Tuning a nanobody against a glutaredoxin

The surface this nanobody covers, on a glutaredoxin family protein from Gammaproteobacteria, takes in a glutamate-rich helix, the neighbouring strands and a loop carrying lysine and arginine.

Target: MYPKFYVYSKRGCHLCEELIEQLIEFLNSRAKIEIIDIESSKDLLNKYHADIPVVTFNDKEIFKHFFNKDITEQVLESFNQ

Starting nanobody: QVQLVESGGGLVQPGGSLRLSCAASGFTDTIFAMGWFRQDPGKEREFVAALSWFFGRTAYADSVKGRFTISRDNAKNTLYLQMNNPKPEDTAVYYCARSDSLTRLARPELYDYWGQGTQVTVSS

Here is the predicted structure of the unmutated complex.
């Protein structure tokens, strides 16, 4: 079973794209990443509008705005145990 | 079953225009890039243009900048290449390709899925 990270984003968000690029490179196929488009619902937009990019795992925010290598590694290690 | 299907190739006069389409099906991932490459027989595939699907960031080969425009229609899951003011050296088989990466989009080895190609011939 693959671990899965969600990244809350919107079109035109350059910070979001940069974070996702770093996350893809770090994960090196060890996990799946899925974009959640916050413009797809009013609830998501209201909740995340000012905070994107936000990265979640198992429905918990693990970091936001900038890629966090240490937290990502910790999540992967905990999942594999 | 994943599939990329190009269409819209054919004969075009220099200075005219042609629009290529690439319909994608069977893909489920939300993070990907798509691009256009071209190839003459016996040569390596040459980068033409690419975009990151969700974010819309584009890249173009220097030889086509200002003449070709890459775009997409998210609802139809279709990639386009608008070829304006084509030149005889643009004659090639054009391939649609898809990568699960968002970086180094001009490198054909980073593309995992390829269409069968569509011929574009620019007459004199």
């Amino acid at each position: 079973m693959y671990p899965k990270f969600y990244v809350y984003s919107k079109r035109g968000c350059h910070l979001c794209e940069e974070l996702i690029e770093q996350l893809i490179e770090f994960l090196n196929s060890r996990a799946k990443i899925e974009i959640i488009d916050i413009e797809s619902s009013k609830d998501l937009l209201n909740k995340y509008h000012a905070d994107i990019p936000v990265v979640t795992f198992n429905d918990k925010e693990i970091f936001k705005h900038f890629f966090n290598k240490d937290i990502t590694e910790q999540v992967l290690e905990s999942f594999n145990q | 079953q994943v599939q990329l299907v190009e269409s819209g190739g054919g004969l075009v006069q220099p200075g005219g225009s042609l629009r290529l389409s690439c319909a994608a099906s069977g893909f489920t991932d939300t993070i990907f890039a798509m691009g256009w490459f071209r190839q003459d027989p016996g040569k390596e595939r040459e980068f033409v243009a690419a975009l990151s699907w969700f974010f819309g960031r584009t890249a173009y080969a220097d030889s086509v900048k200002g003449r070709f425009t890459i775009s997409r229609d998210n609802a139809k899951n279709t990639l386009y290449l608008q070829m304006n003011n084509p030149k005889p050296e643009d004659t090639a088989v054009y391939y649609c390709a898809r990568s699960d990466s968002l970086t180094r989009l001009a490198r054909p080895e980073l593309y995992d899925y390829w269409g069968q190609g569509t011929q574009v011939t620019v007459s004199s």

Every structure here is computed, and each swap's effect is inferred from those predictions rather than measured. Residues are numbered sequentially along each chain, without an antibody numbering scheme. Swaps are always in the binder, and each variant is built on the best design so far, called the baseline.

Q: Following T103R, how does the binder compare with the baseline?

A: It is predicted to bind better. In CDR3, Thr103 only rests against the target's Glu21. Arginine keeps that contact and forms salt bridges with Glu21 and Glu25, so a long, positive side chain seems to suit this acidic helix. Although the binder's Thr30 loses a hydrogen bond, T103R is carried forward.

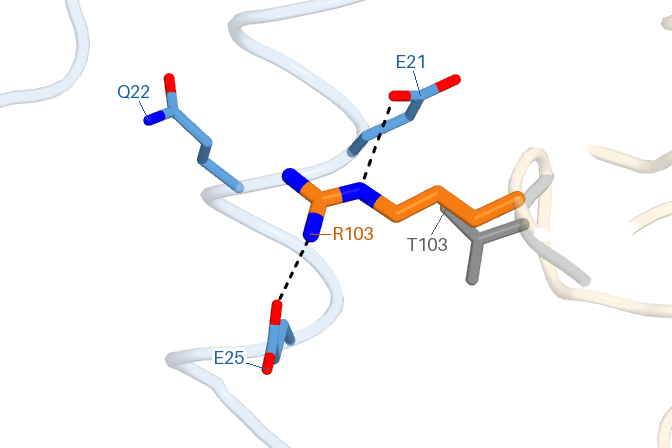
T103R beside the target's Glu21 and Glu25, with the old side chain gray, the new one orange and target residues blue. The close-ups each come from a single predicted structure, whose polar contacts are dashed; the text counts only contacts that most of the models share.

Q: What's F54Y+R103Q likely to do to binding?

A: Likely diminish it sharply, and no reliable pose emerges. In the baseline, CDR2's Phe54 lies against the target's Ser9, Lys10, Arg11, Ile35 and Asp37. Tyrosine adds a hydroxyl that may not fit there, while glutamine removes the charge behind Arg103's salt bridges. Either could be responsible.

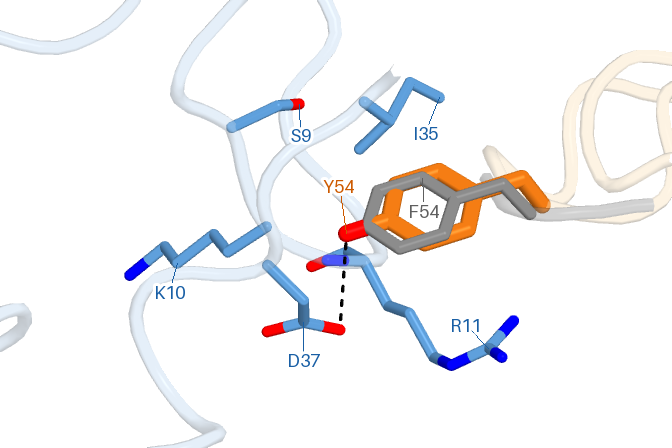
F54Y with the target's Ser9, Lys10, Arg11, Ile35 and Asp37.

Q: Would T30F+R103T be a step backward?

A: Yes, predicted binding falls steeply, and the binder's placement becomes uncertain. Thr30 in CDR1 only grazes the target's strand from Ile33 to Ile35, where phenylalanine may be too bulky. Restoring Thr103 also gives up arginine's pairing with the helix.

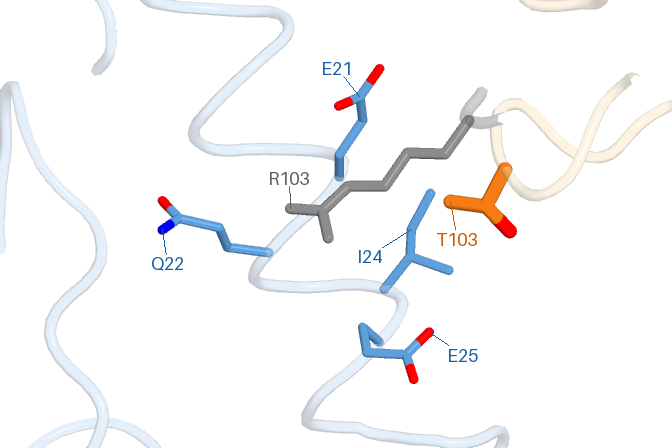
R103T near the target's Glu21 and Glu25.

Q: With R57Y, how does the binder measure up?

A: It is expected to bind far worse, with no dependable pose. Arg57 in CDR2 forms salt bridges with the target's Glu17 and Glu21. Neutral tyrosine cannot replace those, which suggests that the charge matters.

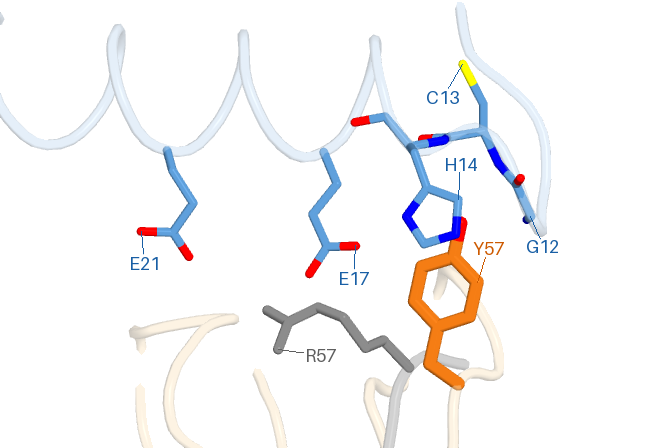
R57Y near the target's Glu17 and Glu21.

Q: What should F54W+F55N do to binding?

A: Probably weaken it greatly, and the modelled arrangement is unreliable. The binder's Phe55 sits against the target's Ser9, Cys16, Glu17, Ile20 and Ile35, a partly greasy patch that small, polar asparagine would cover poorly. Tryptophan may also crowd the loop beside position 54, but the effects cannot be separated.

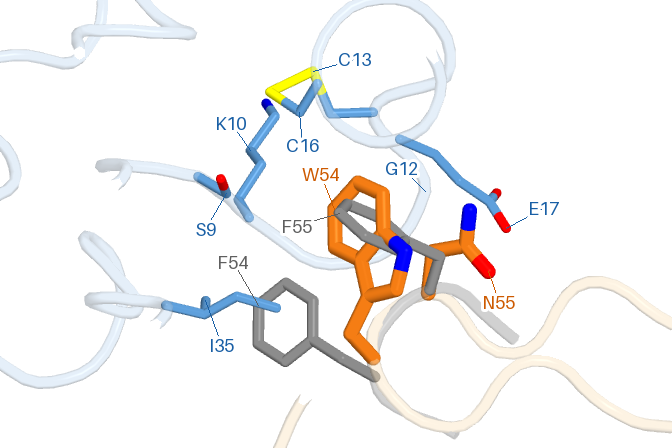
F54W+F55N laid onto the baseline's pose, near the target's Ser9, Lys10, Cys16 and Ile35.

Q: Would F55L+L102N set the binder back?

A: Yes, a long way in the prediction, which finds no trustworthy pose. Leucine keeps position 55 hydrophobic but lacks the broad ring. In CDR3, asparagine replaces a leucine that leans on the target's Glu21. Both swaps reduce nonpolar surface, a plausible shared cause.

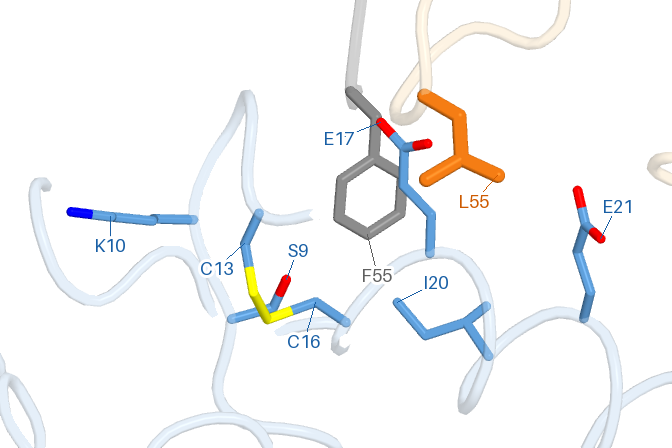
F55L among the target's Cys16, Glu17 and Ile20.

Q: After F55R, how does the binder compare?

A: It is predicted to bind far worse and has no clear placement. The target's Glu17 is nearby, but arginine would also bring a charge against Cys16, Ile20 and Ile35. This lone swap suggests that the spot prefers phenylalanine's nonpolar ring.

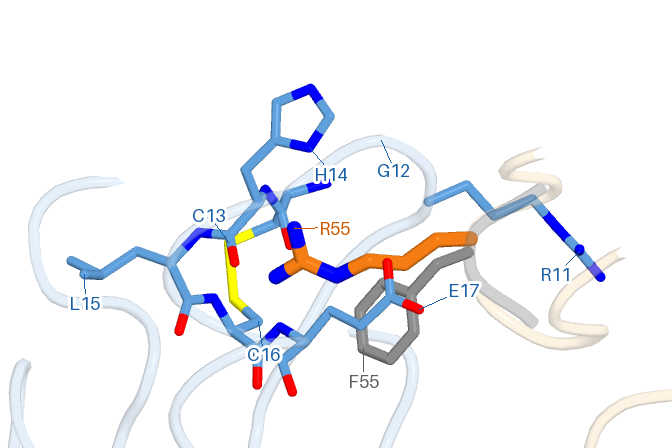
F55R laid onto the baseline's pose, near the target's Cys16 and Glu17.

Q: What's T30S+F32L likely to do to binding?

A: Likely enhance it. CDR1's Phe32 has no consistent contact, whereas Leu32 reaches the target's Ile24 and Ile35. Ser30, like threonine, only brushes the strand. The binder's Ile31 loses its contacts while its Leu102 gains the target's Ile20 and Ile24, so the hydrophobic packing appears to rearrange. Both swaps join the baseline and share the credit.

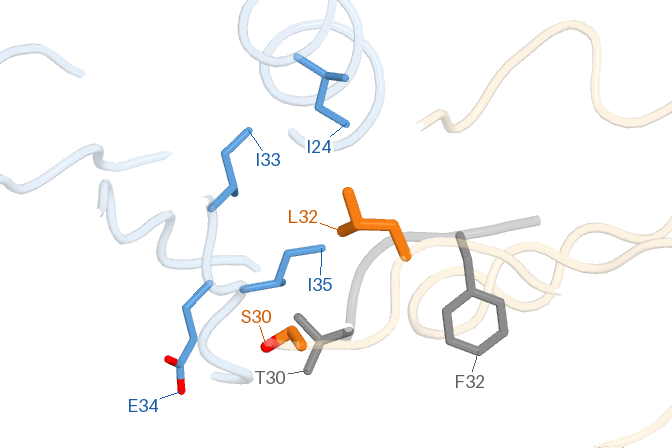
T30S+F32L beside the target's Ile24, Ile33, Glu34 and Ile35.

Q: Would R57Y+R104H be a step backward?

A: Yes, predicted binding worsens greatly. Tyr57 touches the target's Glu17 and hydrogen-bonds to it, but the salt bridge is gone. In CDR3, Arg104 skims the target's Glu25, while histidine makes no lasting contact. New CDR1 contacts do not compensate, and lost positive charge is a reasonable explanation, as with R57Y alone.

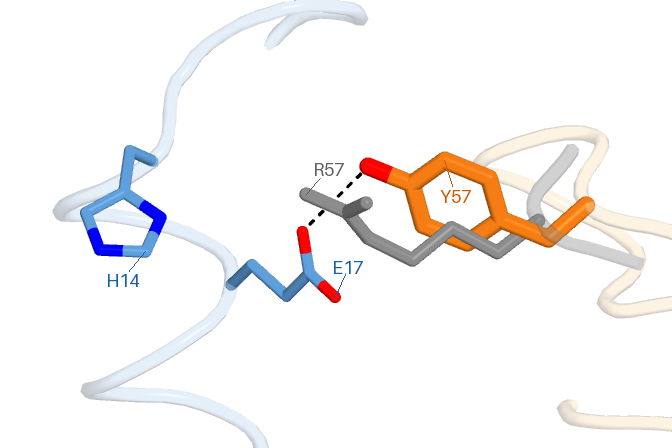
R57Y beside the target's His14 and Glu17.

Q: Following D29S, where does the binder stand?

A: It is predicted to bind comparably. CDR1's Asp29 gives up a salt bridge with the target's Lys32, and serine only grazes Glu34. Meanwhile the binder's Ser30 gains hydrogen bonds to Glu34, perhaps balancing the loss. The baseline keeps Asp29.

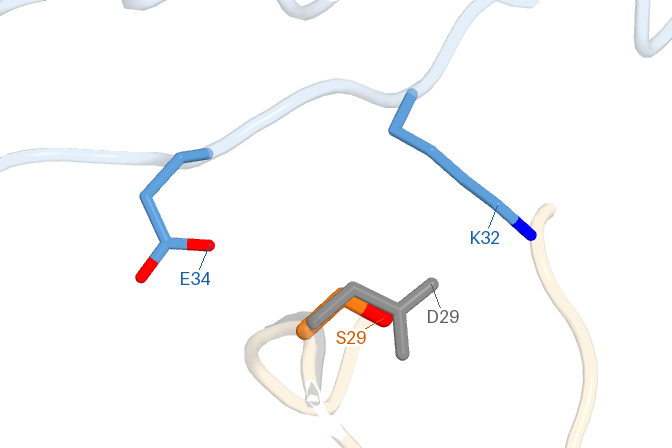
D29S near the target's Lys32 and Glu34.

Q: What's L102I expected to do to binding?

A: Likely strengthen it. Isoleucine touches the same target residues as leucine: Ile20, Glu21 and Ile24. Its branching closer to the backbone may fit the helix better, and the binder's Ser30 gains a hydrogen bond to Glu34, but the contacts offer no firm explanation. The baseline takes Ile102.

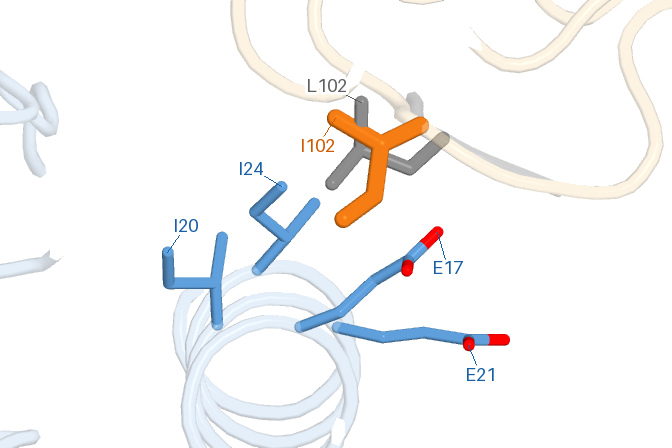
L102I against the target's Ile20, Glu21 and Ile24.

Q: Would D29S+D100K be a step backward?

A: No, it is a predicted step forward, and both swaps are kept. Each aspartate had a salt bridge with the target's Lys32. Now the binder's Ser29 rests against that lysine, and Lys100 in CDR3 hydrogen-bonds to the target's own Ser29. CDR1 also gains hydrogen bonds, from Thr28 to the target's Lys4 and Lys32, and backbone to backbone from Ser30 to Ile33, though a few other contacts lapse.

Shedding negative charge may help against this acidic target. D29S alone changed little on the previous baseline, which points tentatively to Lys100 or the combination.

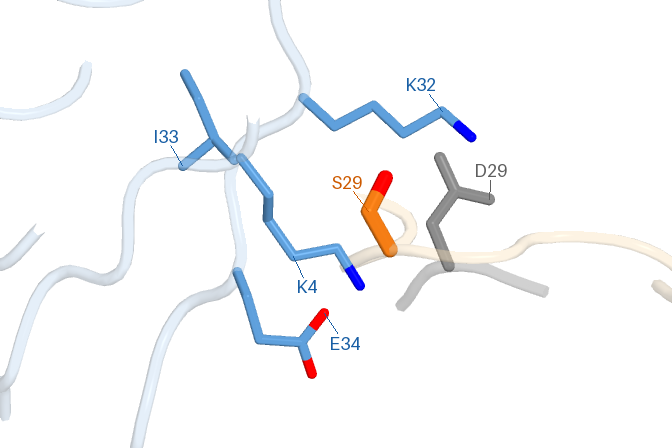
D29S with the target's Lys4, Lys32, Ile33 and Glu34.

Q: With I102K, how does the binder compare with the baseline?

A: It is expected to bind far worse, and its pose becomes uncertain. Ile102 now nestles among the target's Glu17, Ile20, Glu21 and Ile24. Lysine might seem a match for the glutamates, but it would probably put a charge against the isoleucines.

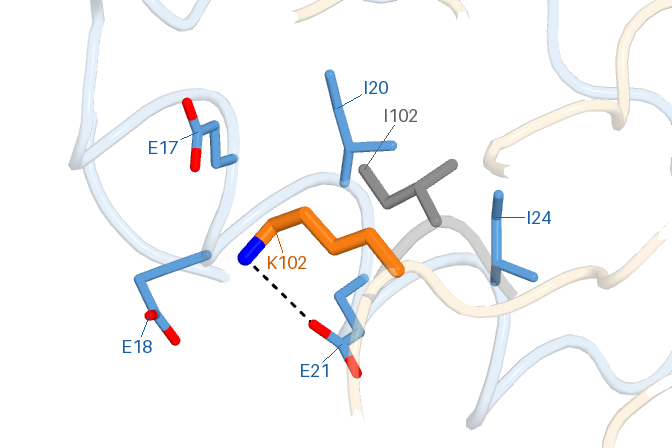
I102K among the target's Glu17, Ile20, Glu21 and Ile24.

Q: What's L32F+I102Y likely to do to binding?

A: Likely reduce it considerably. Phe32 adds the target's Ile33 and Ile35 to its contact with Ile24. However, Tyr102 loses packing against Glu17 and Glu21, the binder's Arg104 loses a salt bridge with Glu21, and its Thr28 lets go of Lys4. The larger rings may push their neighbours out of position.

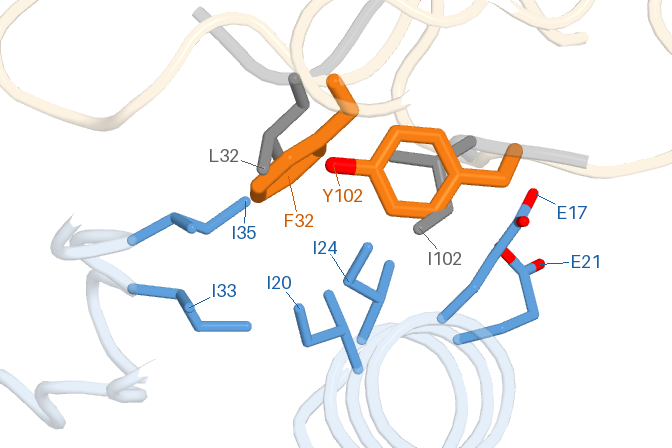
L32F+I102Y near the target's Ile20, Ile24, Ile33 and Ile35.

Q: Would S29H+S30A cost the binder ground?

A: Yes, predicted binding worsens. His29 still touches the target's Lys32, but Ala30 lacks serine's hydroxyl, and the hydrogen bonds from that position to Ile33, Glu34 and Ile35 disappear. The binder's Thr28 and Lys100 also lose hydrogen bonds. Either swap could be loosening CDR1's hold on the strand.

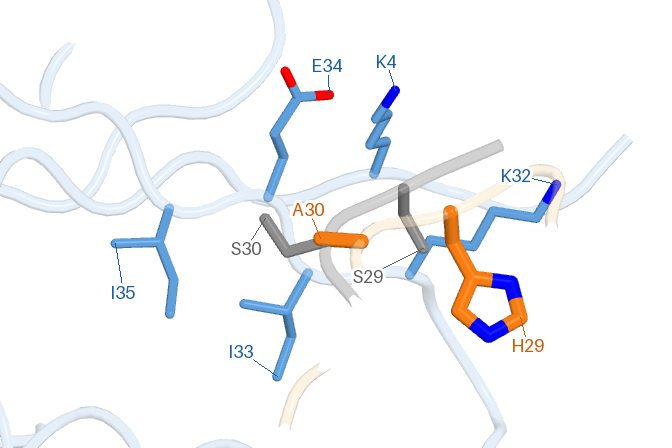
S29H+S30A along the target's Lys32, Ile33, Glu34 and Ile35.

Q: Following S30L+F55P, how does the binder fare?

A: It is predicted to bind far worse, without a credible pose. Leucine puts bulk where Ser30 bonds to the target's strand. Proline removes the ring that covers Cys16, Glu17 and Ile20, and constrains the CDR2 backbone. Either change could disrupt the fit.

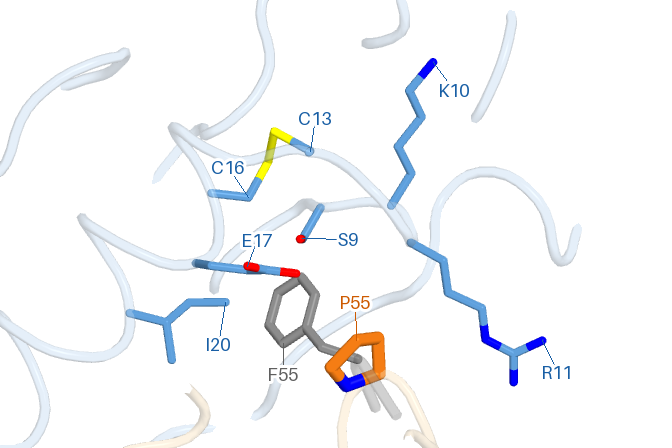
F55P near the target's Cys16, Glu17 and Ile20.

Q: What's S29K likely to do to binding?

A: Likely diminish it greatly. The new lysine leaves the target's Lys32 for Glu34, while the binder's Thr28 loses its hydrogen bonds and Ser30 loses its backbone pairing with Ile33. Repulsion from the target's Lys4 and Lys32 may be displacing the loop.

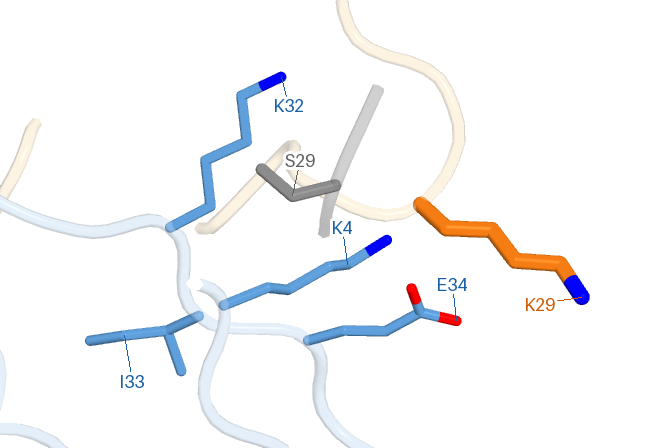
S29K near the target's Lys4, Lys32 and Glu34.

The best design overall carries D29S+T30S+F32L+D100K+L102I+T103R. It is predicted to bind far better than the starting nanobody, with a confidently modelled interface.

Final nanobody: QVQLVESGGGLVQPGGSLRLSCAASGFTSSILAMGWFRQDPGKEREFVAALSWFFGRTAYADSVKGRFTISRDNAKNTLYLQMNNPKPEDTAVYYCARSKSIRRLARPELYDYWGQGTQVTVSS

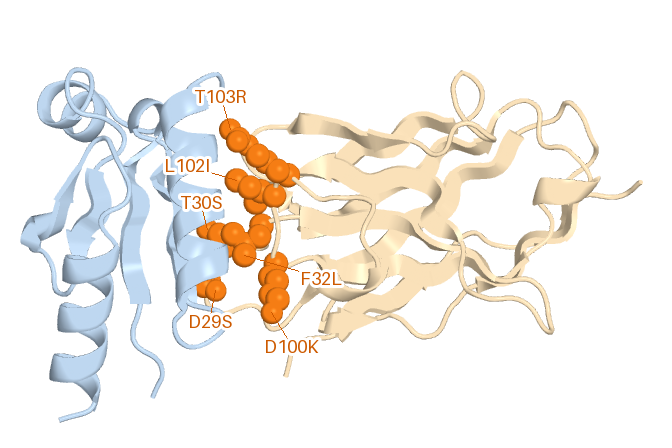
The final complex, with the target pale blue, the binder pale orange and side chains that differ from the start as orange spheres.

So what does this target want? The predictions favor a nonpolar core: Phe54 against the target's Ser9-to-Arg11 stretch and Ile35, Phe55 over Cys16 and Ile20, and aliphatic Leu32 and Ile102 meeting Ile24. Around that core they favor positive charge facing the helix. In the final model, the binder's Arg57 pairs with Glu17, Arg103 with Glu18, and Arg104 with Glu21 and Glu25, while Lys100 reaches the target's Ser29. Along the target's strand from Lys32 to Ile35, they favor small polar residues, with the binder's Thr28, Ser29 and Ser30 lying close and supporting hydrogen bonds.

The predictions argue against putting lysine at binder positions 29 or 102, arginine at 55 or tyrosine at 57. Less certainly, because those swaps came in pairs, they discourage altering Phe54 and adding bulk at 30, 32 or 102. Positive charge appears most useful beside the target's glutamates, clear of its hydrophobic patch and its lysines.